# Side-chain edits in a nanobody against ribosomal protein bS16

A loop leucine, met by both framework and CDR residues of the starting nanobody, was the most distinctive feature of this site on small ribosomal subunit protein bS16 from *Enterococcus faecalis*. All structures and binding outcomes described here were computed rather than measured.

Target sequence: MAVKIRLKRMGSKKSPFYRIVVADSRSPRDGRFIETVGTYNPLKDPAEVVLKEDLVLDWLSKGAQPSDTVRNILSKEGVMKKHHEAKNVKK

Starting nanobody: EVQLVESGGGLVQPGGSLTLSCAASGFISDDDIMAWYRQAPGKKRELVAGIQGEDNRFYMDSVKGRFTISRDNAKNSVYLQMNSLRAEDTAVYYCAAVRYTGDDLYKYWGQGTLVTVSS

Folding the sequences together gives this model.
């Protein structure tokens, strides 16, 4: 079972506009998800990001695959670097 | 691959009104955010108003009650009605879109339309 970290649209609520969620890759984009690991507001300048970093790193270690947008967010926040460094230590 | 073209800018006296239009090429769905930003000389570009879906509208505080954002999905367009204009509203106004396609977001900007509020 493949697991993704992806954006989920907020309903009619004003802010934040998107949640960053972990979901089964077969789940619809705006359907069921396993848990929320952050929020993303692309309308702020600069974009506003809130991450539960330890939770994200745990899911990445379990093989969760971020979408392109989430990967870019995680890279800018330094999370992808920490993830790669953790993998190298376990060699 | 969304292109945005703004129109409706111009010179207006304080207290006057203008309607800005933004026509989008390419499909814009209910999931997408359409927004207006503005940038005055020497200042940061700032969010003025936005709309997501049919009725989730949001405004910066200084324009609430004076500006109204709306969209017409049949014409693939978004509008900003600006009433009770003040000198501080002078800026280049930009249309922006945030498309939610697949698992990803893509952000697009128009080229801007100048609004000048002056006696």

Residues were numbered sequentially along each chain, without an antibody scheme. Each mutant was compared with the parent sequence, meaning the best design up to that point.

## D31->E

Predicted binding was unchanged by D31->E in CDR1. Aspartate had formed salt bridges with target R9 and R29, whereas the longer glutamate kept only the R29 bridge. New hydrogen bonds from CDR3 may have compensated, and the parent sequence stood.

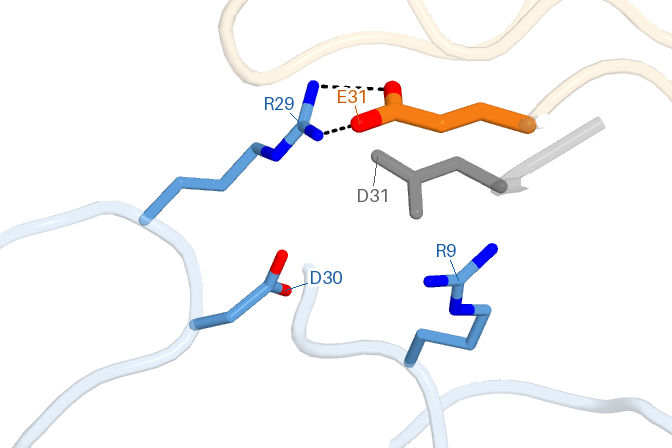
D31->E beside target R9, R29 and D30, with the old side chain gray, the new one orange and target residues blue. Dashes in these pictures mark polar contacts in a single prediction; a bond that most other predictions lack is treated as absent in the text.

## K107->I

The CDR3 mutant K107->I was a poorer predicted binder. Lysine had hydrogen-bonded to the backbone of target P42. Isoleucine, whose side chain has no donor, only grazed that proline, which plausibly explained the loss.

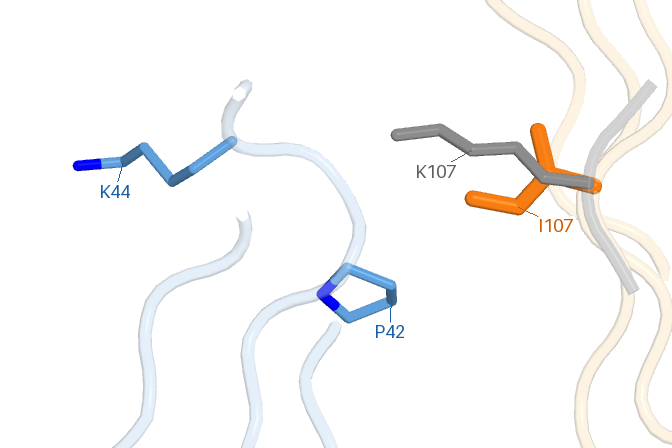
K107->I with target P42 and K44.

## I33->F + F58->L

Together, I33->F in CDR1 and F58->L in CDR2 had a neutral predicted effect and were not retained. Binder residue 33 exchanged target F17 and Y18 for P16 while keeping L43, and residue 58 gave up close packing against F17 and L43. Hydrogen bonds gained elsewhere may have balanced these losses.

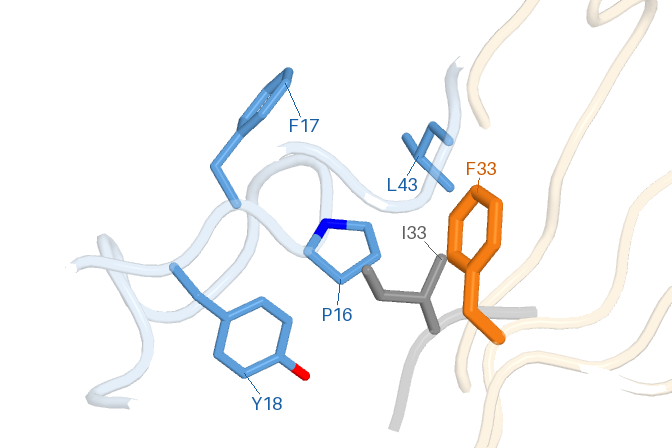
I33->F with target P16, F17, Y18 and L43.

## R57->I + Y100->L

The modelled interface improved with R57->I in CDR2 and Y100->L in CDR3, and this mutant became the parent sequence. Binder residue 57, previously without a stable partner, merely brushed target K14. Leucine preserved tyrosine's packing against target L7, Y18 and R29 but lost its hydrogen bonds and R9 contact, while binder N56 gained bonds to the backbone of target K14 and S15. This comparison could not apportion the benefit between the edits.

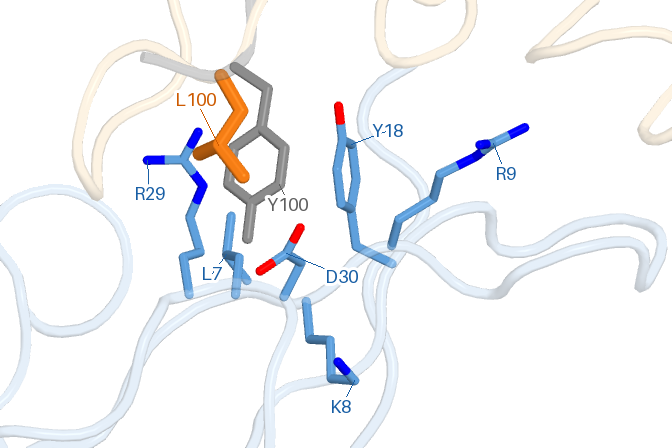
Y100->L among target L7, K8, R9, Y18, R29 and D30.

## D104->N

D104->N in CDR3 probably reduced predicted binding. The amide kept the hydrogen bonds to target D68 and T69 and removed a negative charge from beside D68. These local contacts did not explain the result.

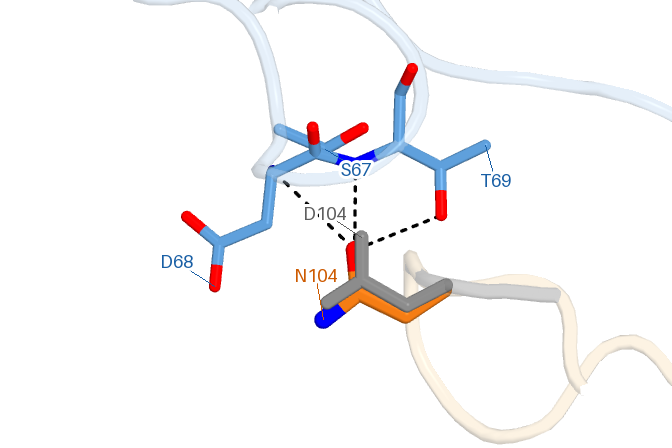
D104->N with target S67, D68 and T69.

## A35->I

The predicted effect of A35->I in CDR1 was negative. Both side chains rested against target L43, but with isoleucine the binder's framework Y37 lost its hydrogen bond to the L43 backbone. The branched side chain may have crowded this loop.

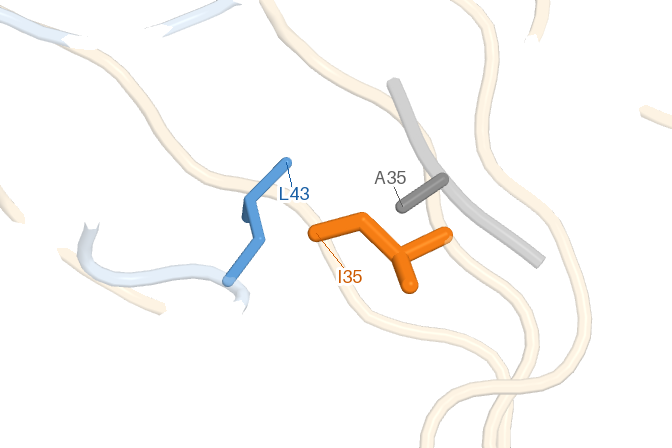
A35->I beside target L43.

## Q52->V

Q52->V in CDR2 was probably inferior by the score. Glutamine had lain against target R9 and F17, while valine met K14 and P16 instead. A short, nonpolar side chain seemed less suited to this mixed charged and aromatic surface.

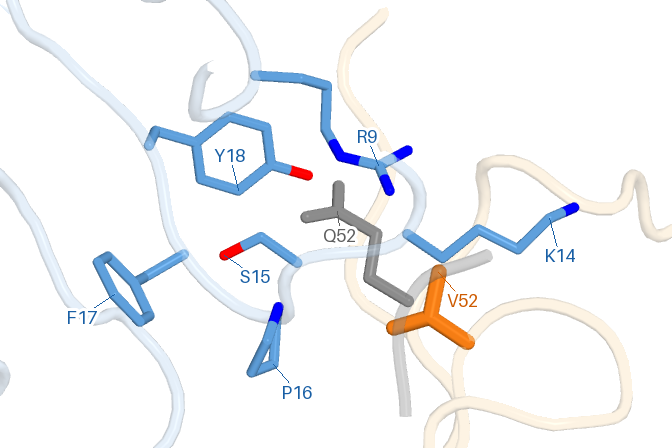
Q52->V with target R9, K14, S15, P16, F17 and Y18.

## L100->V

Predicted binding was reduced by L100->V in CDR3. Leucine had packed against target L7, Y18 and R29, but valine lost L7 and scarcely reached the others. It was apparently too short to fill the space.

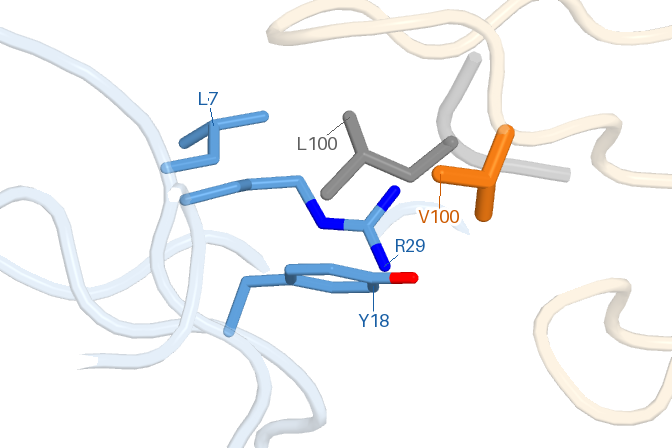
L100->V with target L7, Y18 and R29.

## A35->W + Q52->M

With A35->W in CDR1 and Q52->M in CDR2, the modelled interface deteriorated. Tryptophan added target P42 to alanine's L43 contact, and methionine kept target R9 but traded F17 for P16. The nanobody shifted, losing its I33 and Y37 contacts with target L43. Crowding at position 35 would fit the A35->I result, although neither edit was isolated.

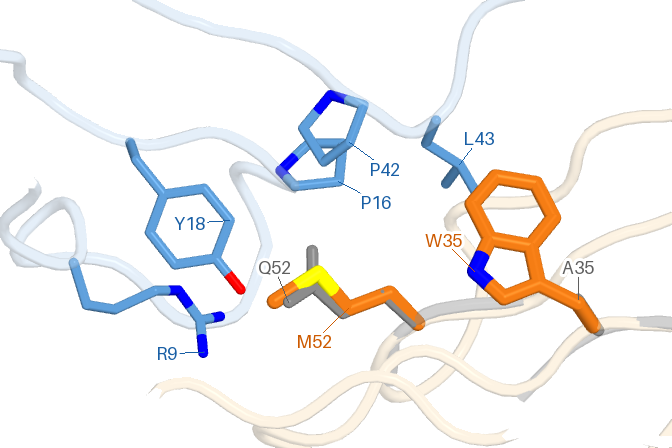
A35->W + Q52->M near target R9, P16, Y18, P42 and L43, with the old binder superimposed on the new pose.

## D31->S

The CDR1 mutant D31->S was probably a poorer predicted binder. Aspartate's salt bridge to target R9 gave way to glancing contacts with R9 and Y18. This suggested that a negative charge was useful opposite the arginine.

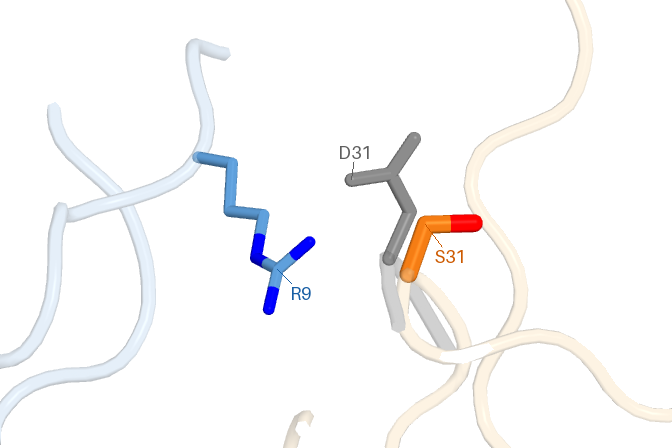
D31->S beside target R9.

## Q52->M + G102->D

Combining Q52->M in CDR2 with G102->D in CDR3 reduced predicted binding. Methionine maintained glutamine's packing against target R9 and F17. Aspartate, however, lacked glycine's backbone hydrogen bond to target R29, and neighbouring binder D103 lost its salt bridge to target K4. CDR3 may have needed glycine's conformational freedom, but either edit could have been responsible.

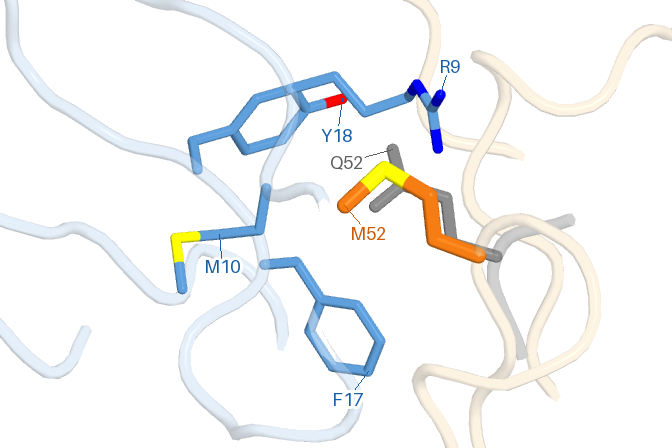
Q52->M with target R9, M10, F17 and Y18.

## L100->Y

Restoring the CDR3 tyrosine through L100->Y had a negative predicted effect. Tyrosine matched leucine's packing partners and added hydrogen bonds to target L7 and R29, yet binder I33 lost contact with target Y18. The rigid ring may have disturbed nearby packing. Because binder I57 stayed in place, this mutant isolated an advantage of leucine over tyrosine.

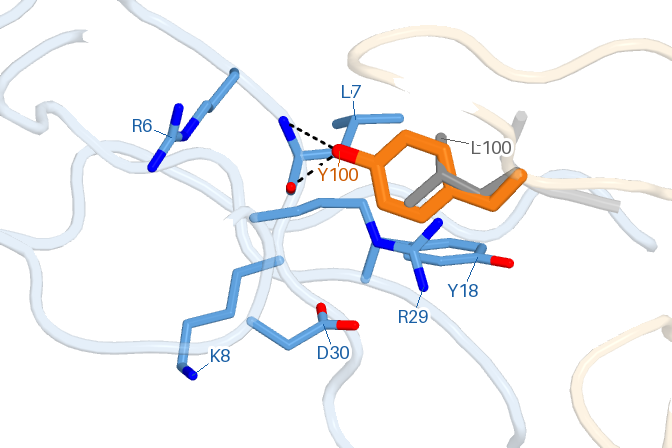
L100->Y among target R6, L7, K8, Y18, R29 and D30.

## N56->V

N56->V in CDR2 was inferior by the score. Asparagine had packed against target K13, K14 and F17 and hydrogen-bonded to the backbone of K14 and S15. Valine held no lasting contact and the binder moved, suggesting that the amide had anchored CDR2 to this target loop.

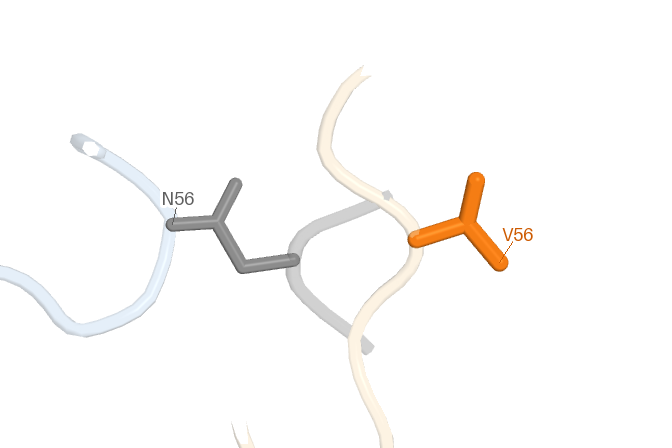
N56->V with the old binder superimposed on the new pose and no target residue near enough to draw.

## D55->N

The predicted effect of D55->N in CDR2 was probably negative. Aspartate had only skimmed target S12, whereas asparagine settled against K13. Meanwhile, binder N56 lost its bonds to the backbone of target K14 and S15. That loss, or the removal of negative charge beside a lysine-bearing loop, may have outweighed the new packing.

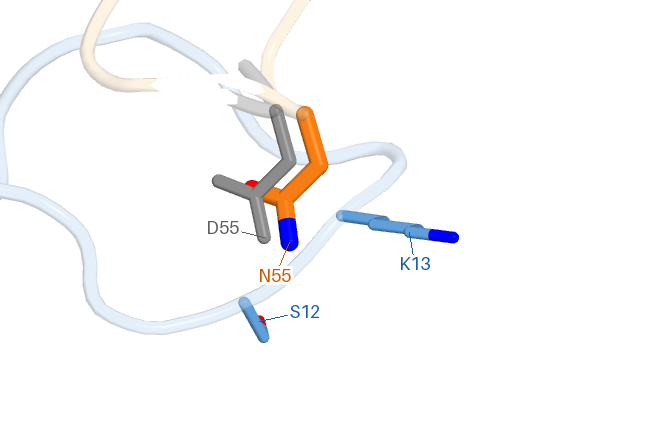
D55->N with target S12 and K13.

## F58->L

Made alone, F58->L in CDR2 gave a better predicted binder, which became the parent sequence. Phenylalanine had by this stage been leaning on target K44, while leucine packed against F17, plausibly a better hydrophobic partner. The earlier neutral pairing with I33->F could have reflected either a cost of that edit or the different background.

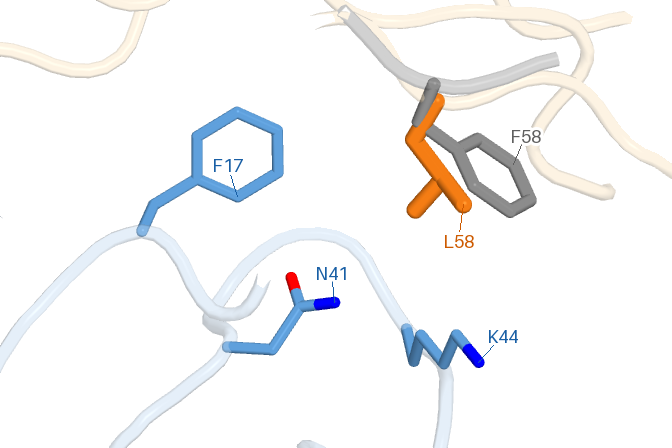
F58->L with target F17, N41 and K44.

## L100->R

L100->R in CDR3 slightly improved predicted binding and was carried forward. In the parent sequence, leucine had packed only against target L7. Arginine hydrogen-bonded to the L7 backbone, lay along target Y18 and R29, and formed a salt bridge with target D30. Its flexible stem and charged tip appeared to suit this surface, although repulsion from R29 may have limited the gain.

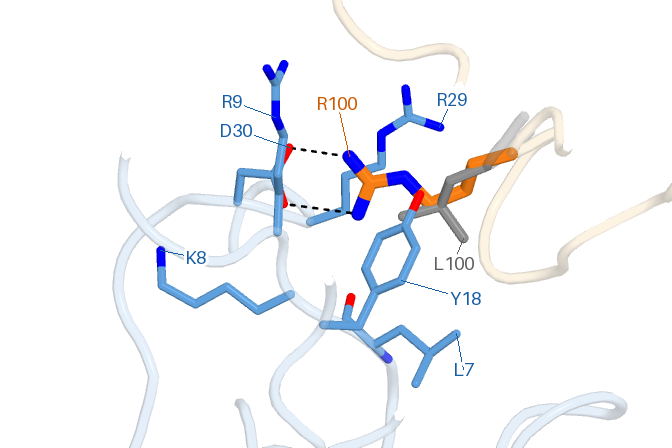
L100->R among target L7, K8, R9, Y18, R29 and D30.

## R57->I + F58->L + Y100->R

The best design overall carried R57->I + F58->L + Y100->R. It was a far better predicted binder than the starting nanobody, and its interface was modelled with confidence.

Final sequence: EVQLVESGGGLVQPGGSLTLSCAASGFISDDDIMAWYRQAPGKKRELVAGIQGEDNILYMDSVKGRFTISRDNAKNSVYLQMNSLRAEDTAVYYCAAVRRTGDDLYKYWGQGTLVTVSS

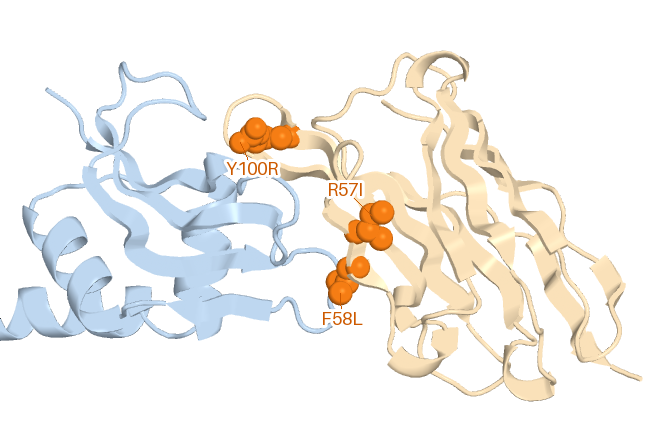
The whole final complex, with the target pale blue, the binder pale orange and side chains that differ from the start as orange spheres.

At binder position 100, facing target L7, Y18, R29 and D30, the predictions favored a side chain with reach and flexibility. Arginine slightly surpassed leucine, while valine and tyrosine fell below leucine. Around target F17 and the preceding loop, they favored leucine at 58, a hydrogen-bonding asparagine at 56 and probably glutamine at 52. The separate value of isoleucine at 57 remained unknown.

Target L43 was best accommodated by a small alanine at binder position 35, alongside I33, Y37 and L47, and target P42 by a hydrogen-bond donor at 107. Binder L105 supplied broad hydrophobic packing but was never varied. Acidic residues were probably preferable at binder positions 31, 55 and 104. The predictions argued against added bulk at 35, a short branched side chain at 100, and nonpolar replacements at 56 and 107, where polar side chains held the target's backbone.